# Shaping a minibinder against a hemerythrin domain protein

The starting design is a 63-residue minibinder that lays two helices against its target, a bacterial hemerythrin domain-containing protein.

Target sequence: MDAIALLRNDHRSVERLFKQFEKAGPKAHKTRRQIADKIVAELSAHAVIEEQVFYPAVRENVPDAEDDVLEGLEEHHVVKWTLSEVESMDPEHERFVPKMTVLMESVRHHVEEEEGEMFPTVREAMTRKQLAELGDAMANFKEIAPTKPHPRAPDQPPAGAARAVASTMKKAGAAKKKASAVKRKAAAKKG

Starting binder: NSVSEGMTEEERIIQEAIEELERELRRLYKLWEKAYENGEPRAFELAGEVLEVLAEINALRAN

The two are predicted to dock like this:
């Protein structure tokens, strides 16, 4: 699954949770808290893979998307702040549903901007192979990503971040070669 | 290469390699998480190192 397909799938998953939240009745406080917990976990992991893997790769390889990435990072800042507030909020608090409503609106806007503008620009500039390799890196990191919000996390990669991302993409082939060597040595010692 | 029960010597060697990589992953992840939580730019380089180890583990686990 390529990087853009992975992110679109995350967007669909979160939207399903938003719809479940909106369907929960006004007295379904436990259900609302459970759905909100899932939303917080999914959005937290999603933000990490965009900030630490996807956006650095896009900034290096797709200069025409730079302004879209910078705007997306500011939107992430707002979303992560809101996530940190709802994470521990009592679902019966009078501000809980309004805050969740604002969160969902902010995320929907962010998704609309990414899918409508950034993602087409990225697809024009990056090869299918590059997007597939990036998608594999993102999927791997997502499996261990934090499920709690970190609003102070770094979102502006330093000058060396391009080398870190390029190294990750190059080293996918090296990892396969290393694993093959271990398997070959293990087969030679057949017990 | 189908073994119905227990671990062959081949499987044990591969599993030991995975376990060594998992120890390295835990070390790198701790460093990454601390840098990430603290807003430190080195989080990006550490994320790359975490990804390298994850890719190697996943390749060892693949058939």
């Amino acid at each position: 699954m390529d990087a853009i397909a992975l992110l679109r799938n995350d967007h669909r998953s979160v939207e399903r949770l938003f719809k479940q939240f909106e369907k929960a009745g006004p007295k379904a406080h436990k259900t609302r808290r459970q759905i909100a917990d899932k939303i917080v976990a999914e959005l937290s992991a999603h933000a990490v893979i965009e900030e630490q893997v996807f956006y650095p790769a896009v900034r290096e390889n797709v200069p025409d998307a730079e302004d879209d990435v910078l705007e997306g990072l500011e939107e992430h800042h707002v979303v992560k702040w809101t996530l940190s507030e709802v994470e521990s909020m009592d679902p019966e608090h009078e501000r809980f549903v309004p805050k969740m409503t604002v969160l969902m609106e902010s995320v929907r806007h962010h998704v609309e901007e990414e899918e409508g503008e950034m993602f087409p620009t990225v697809r024009e500039a990056m090869t299918r192979k590059q997007l597939a390799e990036l998608g594999d890196a993102m999927a791997n990191f997502k499996e261990i990503a934090p499920t709690k919000p970190h609003p102070r996390a770094p979102d502006q990669p330093p000058a060396g971040a391009a080398r870190a991302v390029a190294s990750t993409m190059k080293k996918a082939g090296a990892a396969k070669k290393k694993a093959s060597a271990v398997k070959r040595k293990a087969a030679a010692k057949k017990g | 290469n189908s073994v119905s029960e227990g671990m062959t010597e081949e499987e044990r060697i591969i599993q030991e390699a995975i376990e060594e990589l998992e120890r390295e992953l835990r070390r790198l992840y701790k460093l990454w998480e601390k840098a990430y939580e603290n807003g430190e730019p080195r989080a990006f380089e550490l994320a790359g190192e975490v990804l390298e180890v994850l890719a190697e583990i996943n390749a060892l686990r693949a058939n």

All structures and outcomes here are computed predictions, not measurements, and real binding may differ.

On the binder's first helix, Trp32 and Tyr36 lie against target Val48 and Gln52, while Glu10, Ile13 and Ile14 meet the target helix around Ala186. The second binder helix runs from the target's proline-rich loop near Pro157, past target Phe141, toward target Lys183. Each candidate makes one replacement in the parent, the best binder so far.

## The first helix and the aromatic patch

Q: Binder Tyr29 rests against target Ile144 and hydrogen bonds to its backbone. Is predicted binding better after Tyr29Arg, or not?

A: Better, yes, and this becomes the parent. Arginine keeps both interactions, while binder Trp32 and Val50 now also reach Ile144. A flexible side chain may let the neighborhood settle more closely, though the contacts do not establish the cause.

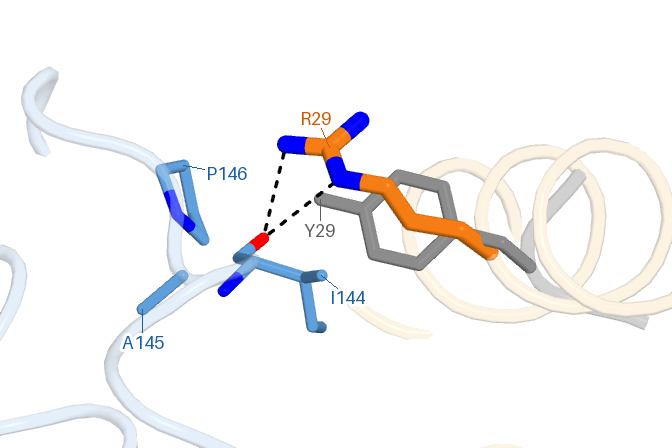
Tyr29Arg beside target Ile144, Ala145 and Pro146, with the old side chain gray, the new one orange and target residues blue. Only one of the repeated predictions is pictured each time, with dashes for its possible hydrogen bonds; the text goes by what most predictions agree on, which may be fewer bonds.

Q: Binder Ile14 leans on target Lys183. Should the Ile14Val candidate bind worse than the parent?

A: No, it is predicted to bind about the same, and the parent stays. The shorter valine only grazes target Lys183 and Ala186, suggesting that close packing here contributes little.

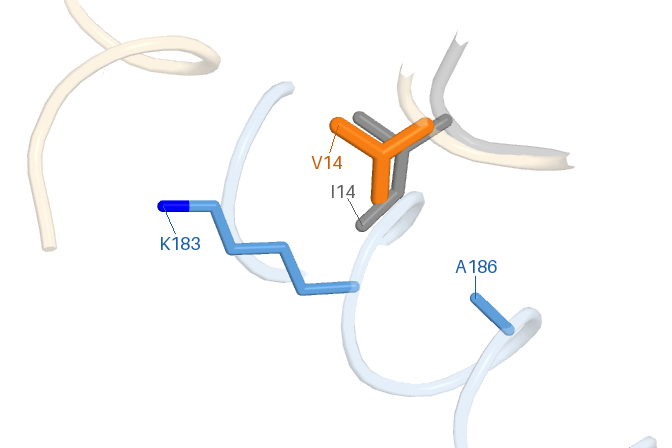
Ile14Val with target Lys183 and Ala186.

Q: Binder Tyr36 sits among target Val48, Gln52, His150, Ala153 and Pro154, and hydrogen bonds to target Glu51. Would Tyr36Phe be a gain or a loss?

A: A predicted loss, so tyrosine stays. Phenylalanine preserves most of the ring's packing but gives up the Glu51 bond and the Pro154 contact. The hydroxyl is the only chemical difference, so it probably helps seat the ring in this partly polar site.

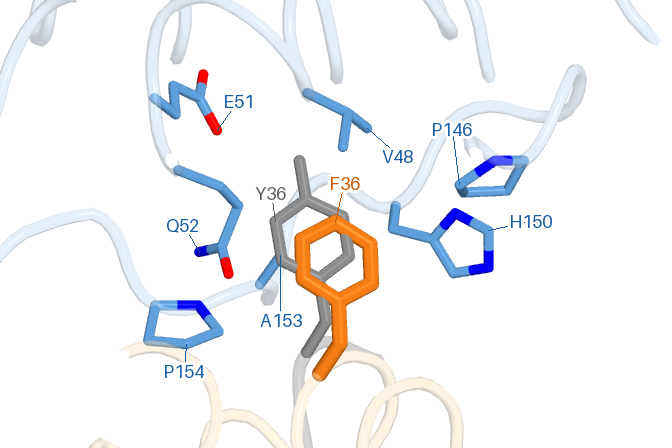
Tyr36Phe among target Val48, Glu51, Gln52, His150 and Pro154.

Q: Binder Phe44, on the second helix, touches target Gln52, Pro56, Pro154, Gln156, Pro157, Pro158 and Ala161. Does Phe44Ala strengthen binding?

A: No, modelled binding gets weaker, and the candidate is dropped. Alanine reaches only Ala161. Aromatic rings pack well against prolines, and a methyl group likely leaves much of this proline-lined surface uncovered.

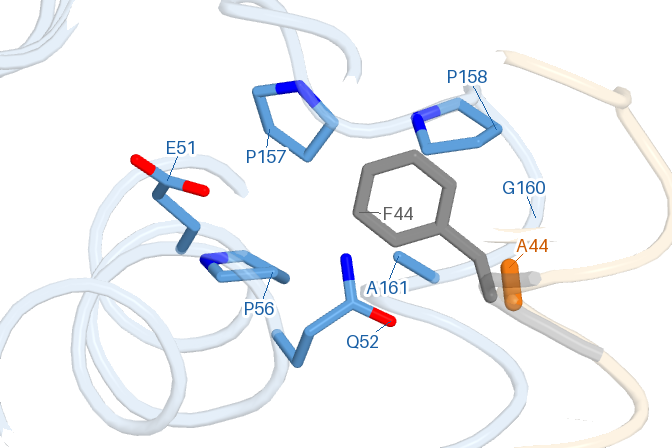
Phe44Ala with target Gln52, Pro56, Pro157, Pro158 and Ala161.

## Along the target's C-terminal helices

Q: Binder Glu10 lies against target Ala186 and Ala187. Is binding better after Glu10Ala, or not?

A: Not better; the prediction is essentially unchanged, and glutamate stays. Alanine still meets Ala186. The glutamate has no salt bridge to lose, which may explain why trimming it matters so little.

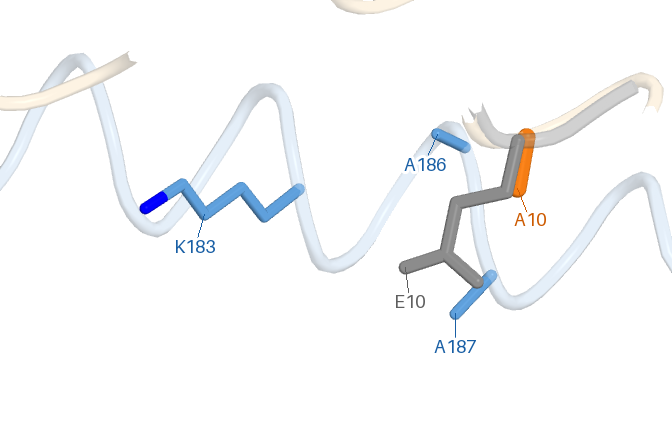
Glu10Ala near target Lys183, Ala186 and Ala187.

Q: Binder Ala59 touches target Lys176, and its backbone hydrogen bonds to target Lys183. Should we expect Ala59Asp to bind worse than the parent?

A: No, about the same in the model, so it is not carried forward. Aspartate retains those interactions and adds a hydrogen bond to the Lys176 backbone. The cost of drawing a charged group out of water may cancel that benefit.

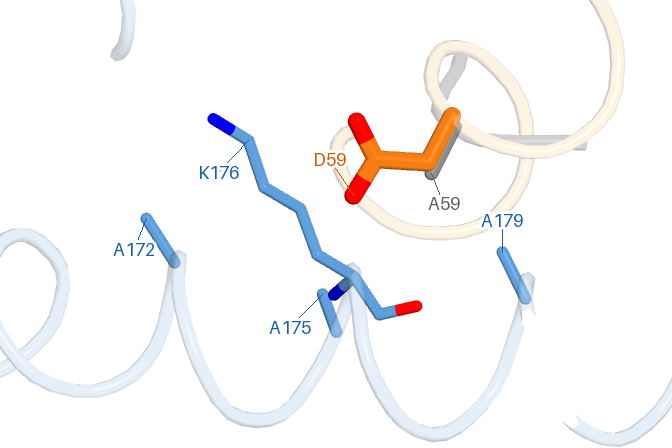
Ala59Asp beside target Ala175, Lys176 and Ala179.

Q: Binder Leu54 rests on target Asn140. Would Leu54Ser be a gain or a loss for binding?

A: A computed loss, and the parent stands. Serine still touches Asn140, so the identity of the partner does not explain the drop. A small polar side chain probably buries less surface than leucine does.

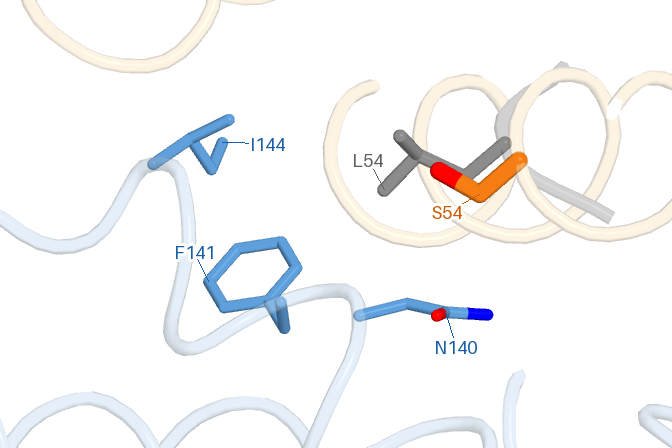
Leu54Ser with target Asn140, Phe141 and Ile144.

Q: Binder Ala17 just brushes target Val182. Does Ala17Val strengthen binding?

A: No, predicted binding stays about the same, and alanine remains. Valine makes fuller contact with Val182, but binder Glu56 loses its contact with target Lys178. These changes may offset each other, or both may be minor.

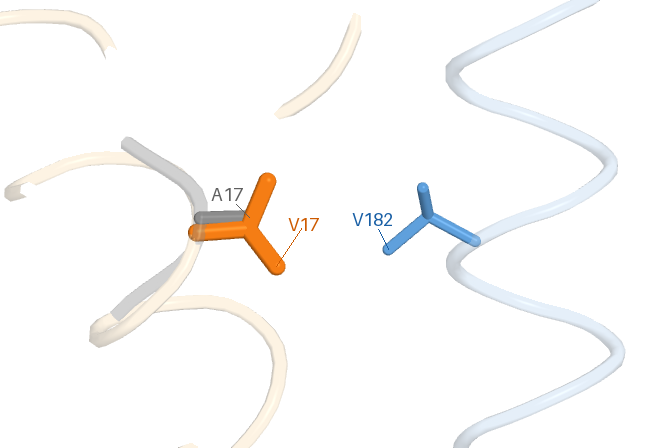
Ala17Val opposite target Val182.

Q: Binder Glu9 has no consistent partner on the target. Is binding better after Glu9Tyr, or not?

A: Not better; it is computed to be much the same, and the parent stays. Tyrosine reaches target Lys189, but a flexible lysine near the end of a chain probably offers little to hold on to.

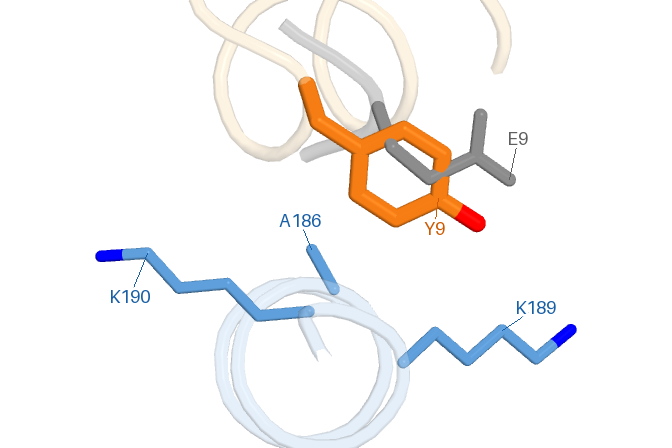
Glu9Tyr near target Ala186, Lys189 and Lys190.

Q: Binder Glu56 lies along target Lys178. In deciding what to keep, should we expect Glu56Phe to bind worse than the parent?

A: No, the two are predicted to bind about equally, so glutamate stays. The ring covers target Ala179 and Val182 as well as Lys178. Extra nonpolar contact along this helix again seems to bring little reward.

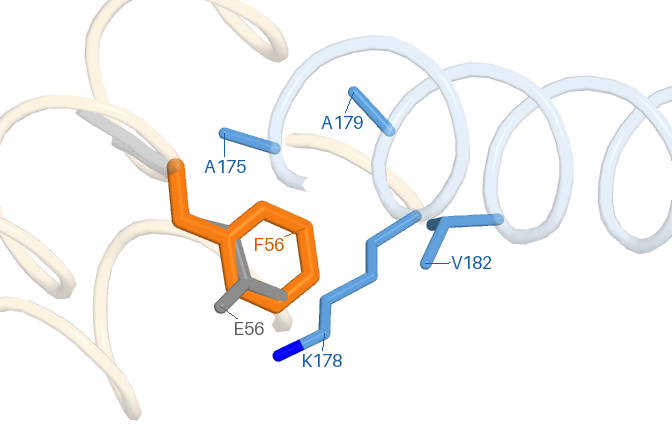
Glu56Phe with target Lys178, Ala179 and Val182.

Q: Binder Glu9 still makes no lasting contact in the parent. Would Glu9Asp be a gain or a loss?

A: Neither one, by prediction, and it is not adopted. Aspartate also finds no regular partner. Shortening the side chain while keeping its charge presumably changes little that the target can sense.

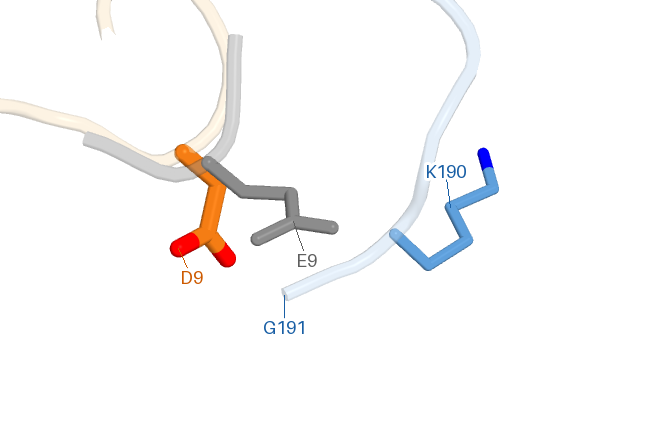
Glu9Asp with target Lys190 and Gly191.

Q: Binder Ile13 meets target Ala186 and Lys189. Does Ile13Leu strengthen binding?

A: No, modelled binding stays roughly level, and isoleucine is kept. Leucine has the same size and touches the same residues, so this spot appears indifferent to where the side chain branches.

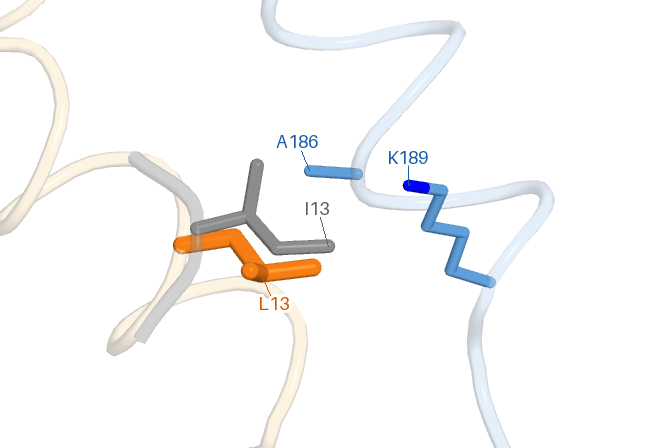
Ile13Leu beside target Ala186 and Lys189.

## Around the target's proline-rich loop

Q: Binder Gly39, in the turn between the helices, lightly skims target Arg152, Ala153 and Pro154. Is binding better after Gly39Trp, or not?

A: Not better. It is predicted to be far worse, and glycine stays. Tryptophan presses against those same residues, so the added contact alone does not explain the result. Glycine allows backbone angles that other residues resist, and a bulky replacement may strain the turn or crowd the target's loop.

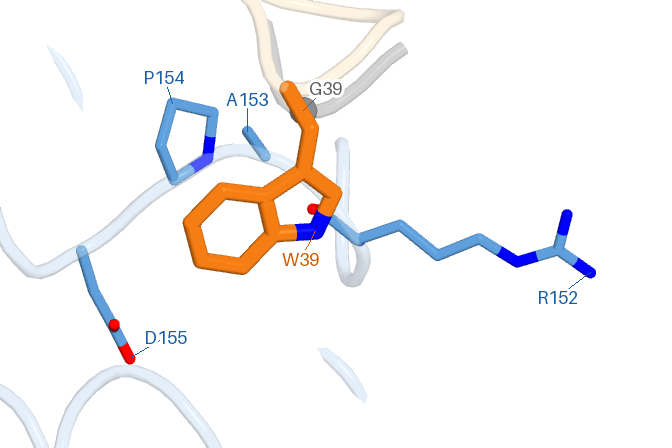
Gly39Trp next to target Arg152, Ala153 and Pro154.

Q: Binder Glu33 makes only glancing contact with target Pro146 and His150. Should the Glu33Phe candidate bind worse than the parent?

A: No, it is expected to bind better, and it becomes the parent. Phenylalanine settles against Pro146 and His150, whose rings are good partners for an aromatic face. Meanwhile binder Tyr36 loses its bond to target Glu51 and its contact with target Pro154, and binder Glu37 leaves His150. The new packing apparently outweighs those losses.

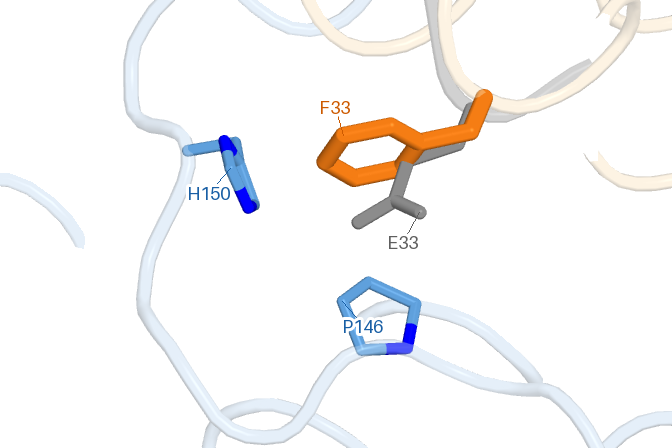
Glu33Phe with target Pro146 and His150.

Q: In this parent, binder Phe44 touches target Gln52, Pro56 and the stretch from Pro154 to Pro157. Would Phe44Thr be a gain or a loss?

A: A loss in the model, so phenylalanine stays. Like alanine, threonine reaches only target Ala161. Binder Tyr36 regains its bond to target Glu51, but binder Glu52 and Glu56 lose salt bridges to target Lys171 and Lys178. Both small replacements suggest that the site needs a large ring to span it.

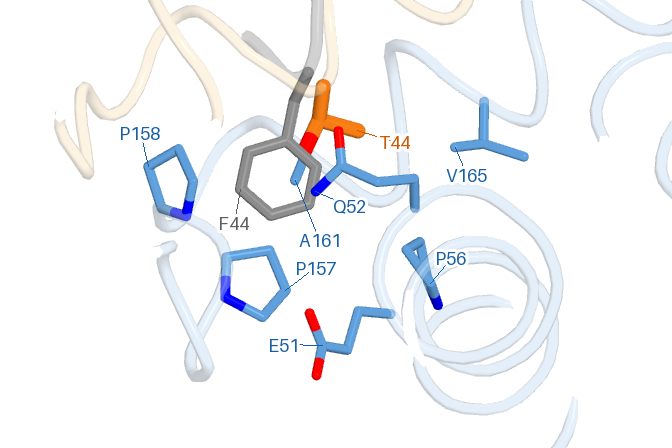
Phe44Thr among target Gln52, Pro56, Pro157 and Ala161.

## The central interface and its flanks

Q: Binder Leu54 still sits against target Asn140. Does Leu54Phe strengthen binding?

A: Yes, it strengthens predicted binding and is carried forward. The ring keeps Asn140 and extends to target Glu143 and Ile144, although binder Asn58 loses its hydrogen bond to Asn140. With serine worse than leucine and phenylalanine better, this position seems to reward broader nonpolar coverage of the target helix.

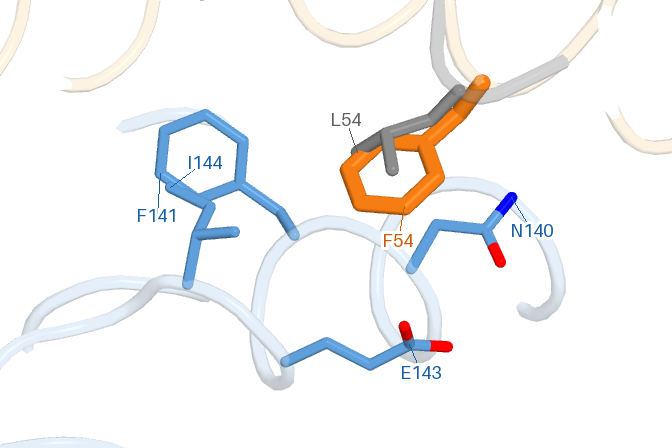
Leu54Phe beside target Asn140, Glu143 and Ile144.

Q: Binder Tyr36 now nestles against target Val48, Gln52, His150 and Ala153. Is binding better after Tyr36Glu, or not?

A: Not better. The prediction is far worse, and tyrosine stays. The candidate cannot be placed reliably on the target, so its contacts are unknown. Plausibly, it suffers both from losing the ring and from bringing a negative charge near target Glu51.

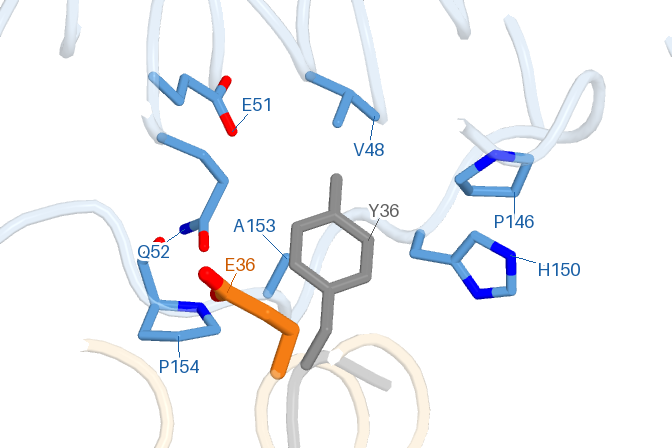
Tyr36Glu, overlaid on the parent's pose, with target Val48, Glu51, Gln52, His150 and Ala153.

Q: Binder Glu56 now touches target Ala175 and forms a salt bridge with target Lys178. Should Glu56Gln bind worse than the parent?

A: No, computed binding is about the same, and the parent is retained. Glutamine touches both residues without the salt bridge. Such charge pairs often add little where water competes for them, which would also fit the tolerance for phenylalanine here.

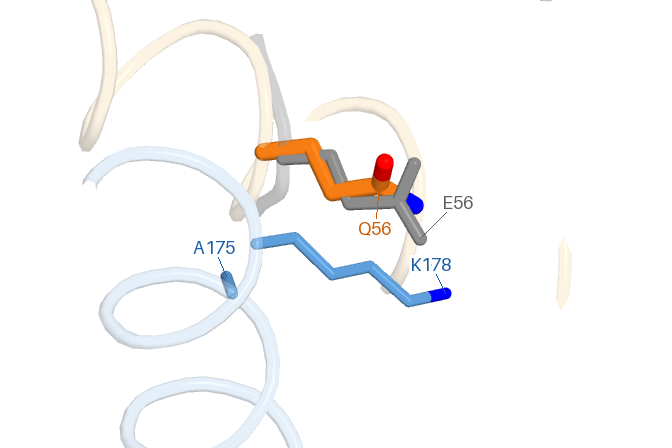
Glu56Gln with target Ala175 and Lys178.

## The whole interface

The best design carries Tyr29Arg, Glu33Phe and Leu54Phe. It is predicted to bind far better than the start, and its interface is modelled with confidence.

Final binder: NSVSEGMTEEERIIQEAIEELERELRRLRKLWFKAYENGEPRAFELAGEVLEVFAEINALRAN

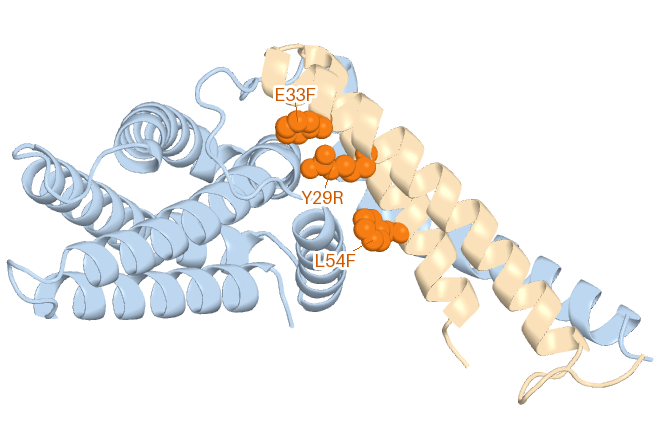
The final complex, with the target pale blue, the binder pale orange and the side chains from Tyr29Arg, Glu33Phe and Leu54Phe as orange spheres.

The predictions favor aromatic side chains around the target's proline-rich loop and the helices beside it. That means phenylalanine at binder position 33 against target Pro146 and His150, tyrosine at 36 against target Val48 and Gln52, and phenylalanine at 44 among target Pro56, Pro154 and Pro157. They also favor phenylalanine at 54 across target Asn140 and Ile144, and arginine over tyrosine at 29. Binder Trp32, Ala47, Val50 and Leu51 cover target Phe141, though no candidate tests their contribution.

Binder positions 9, 10, 13, 14, 17, 56 and 59, which face the target's C-terminal stretch, tolerate the replacements tried, and added contacts there bring no clear predicted gain. The changes to avoid, according to the model, are small side chains at 44 or 54, loss of the hydroxyl at 36 and, above all, glutamate at 36 or tryptophan in place of the turn's Gly39.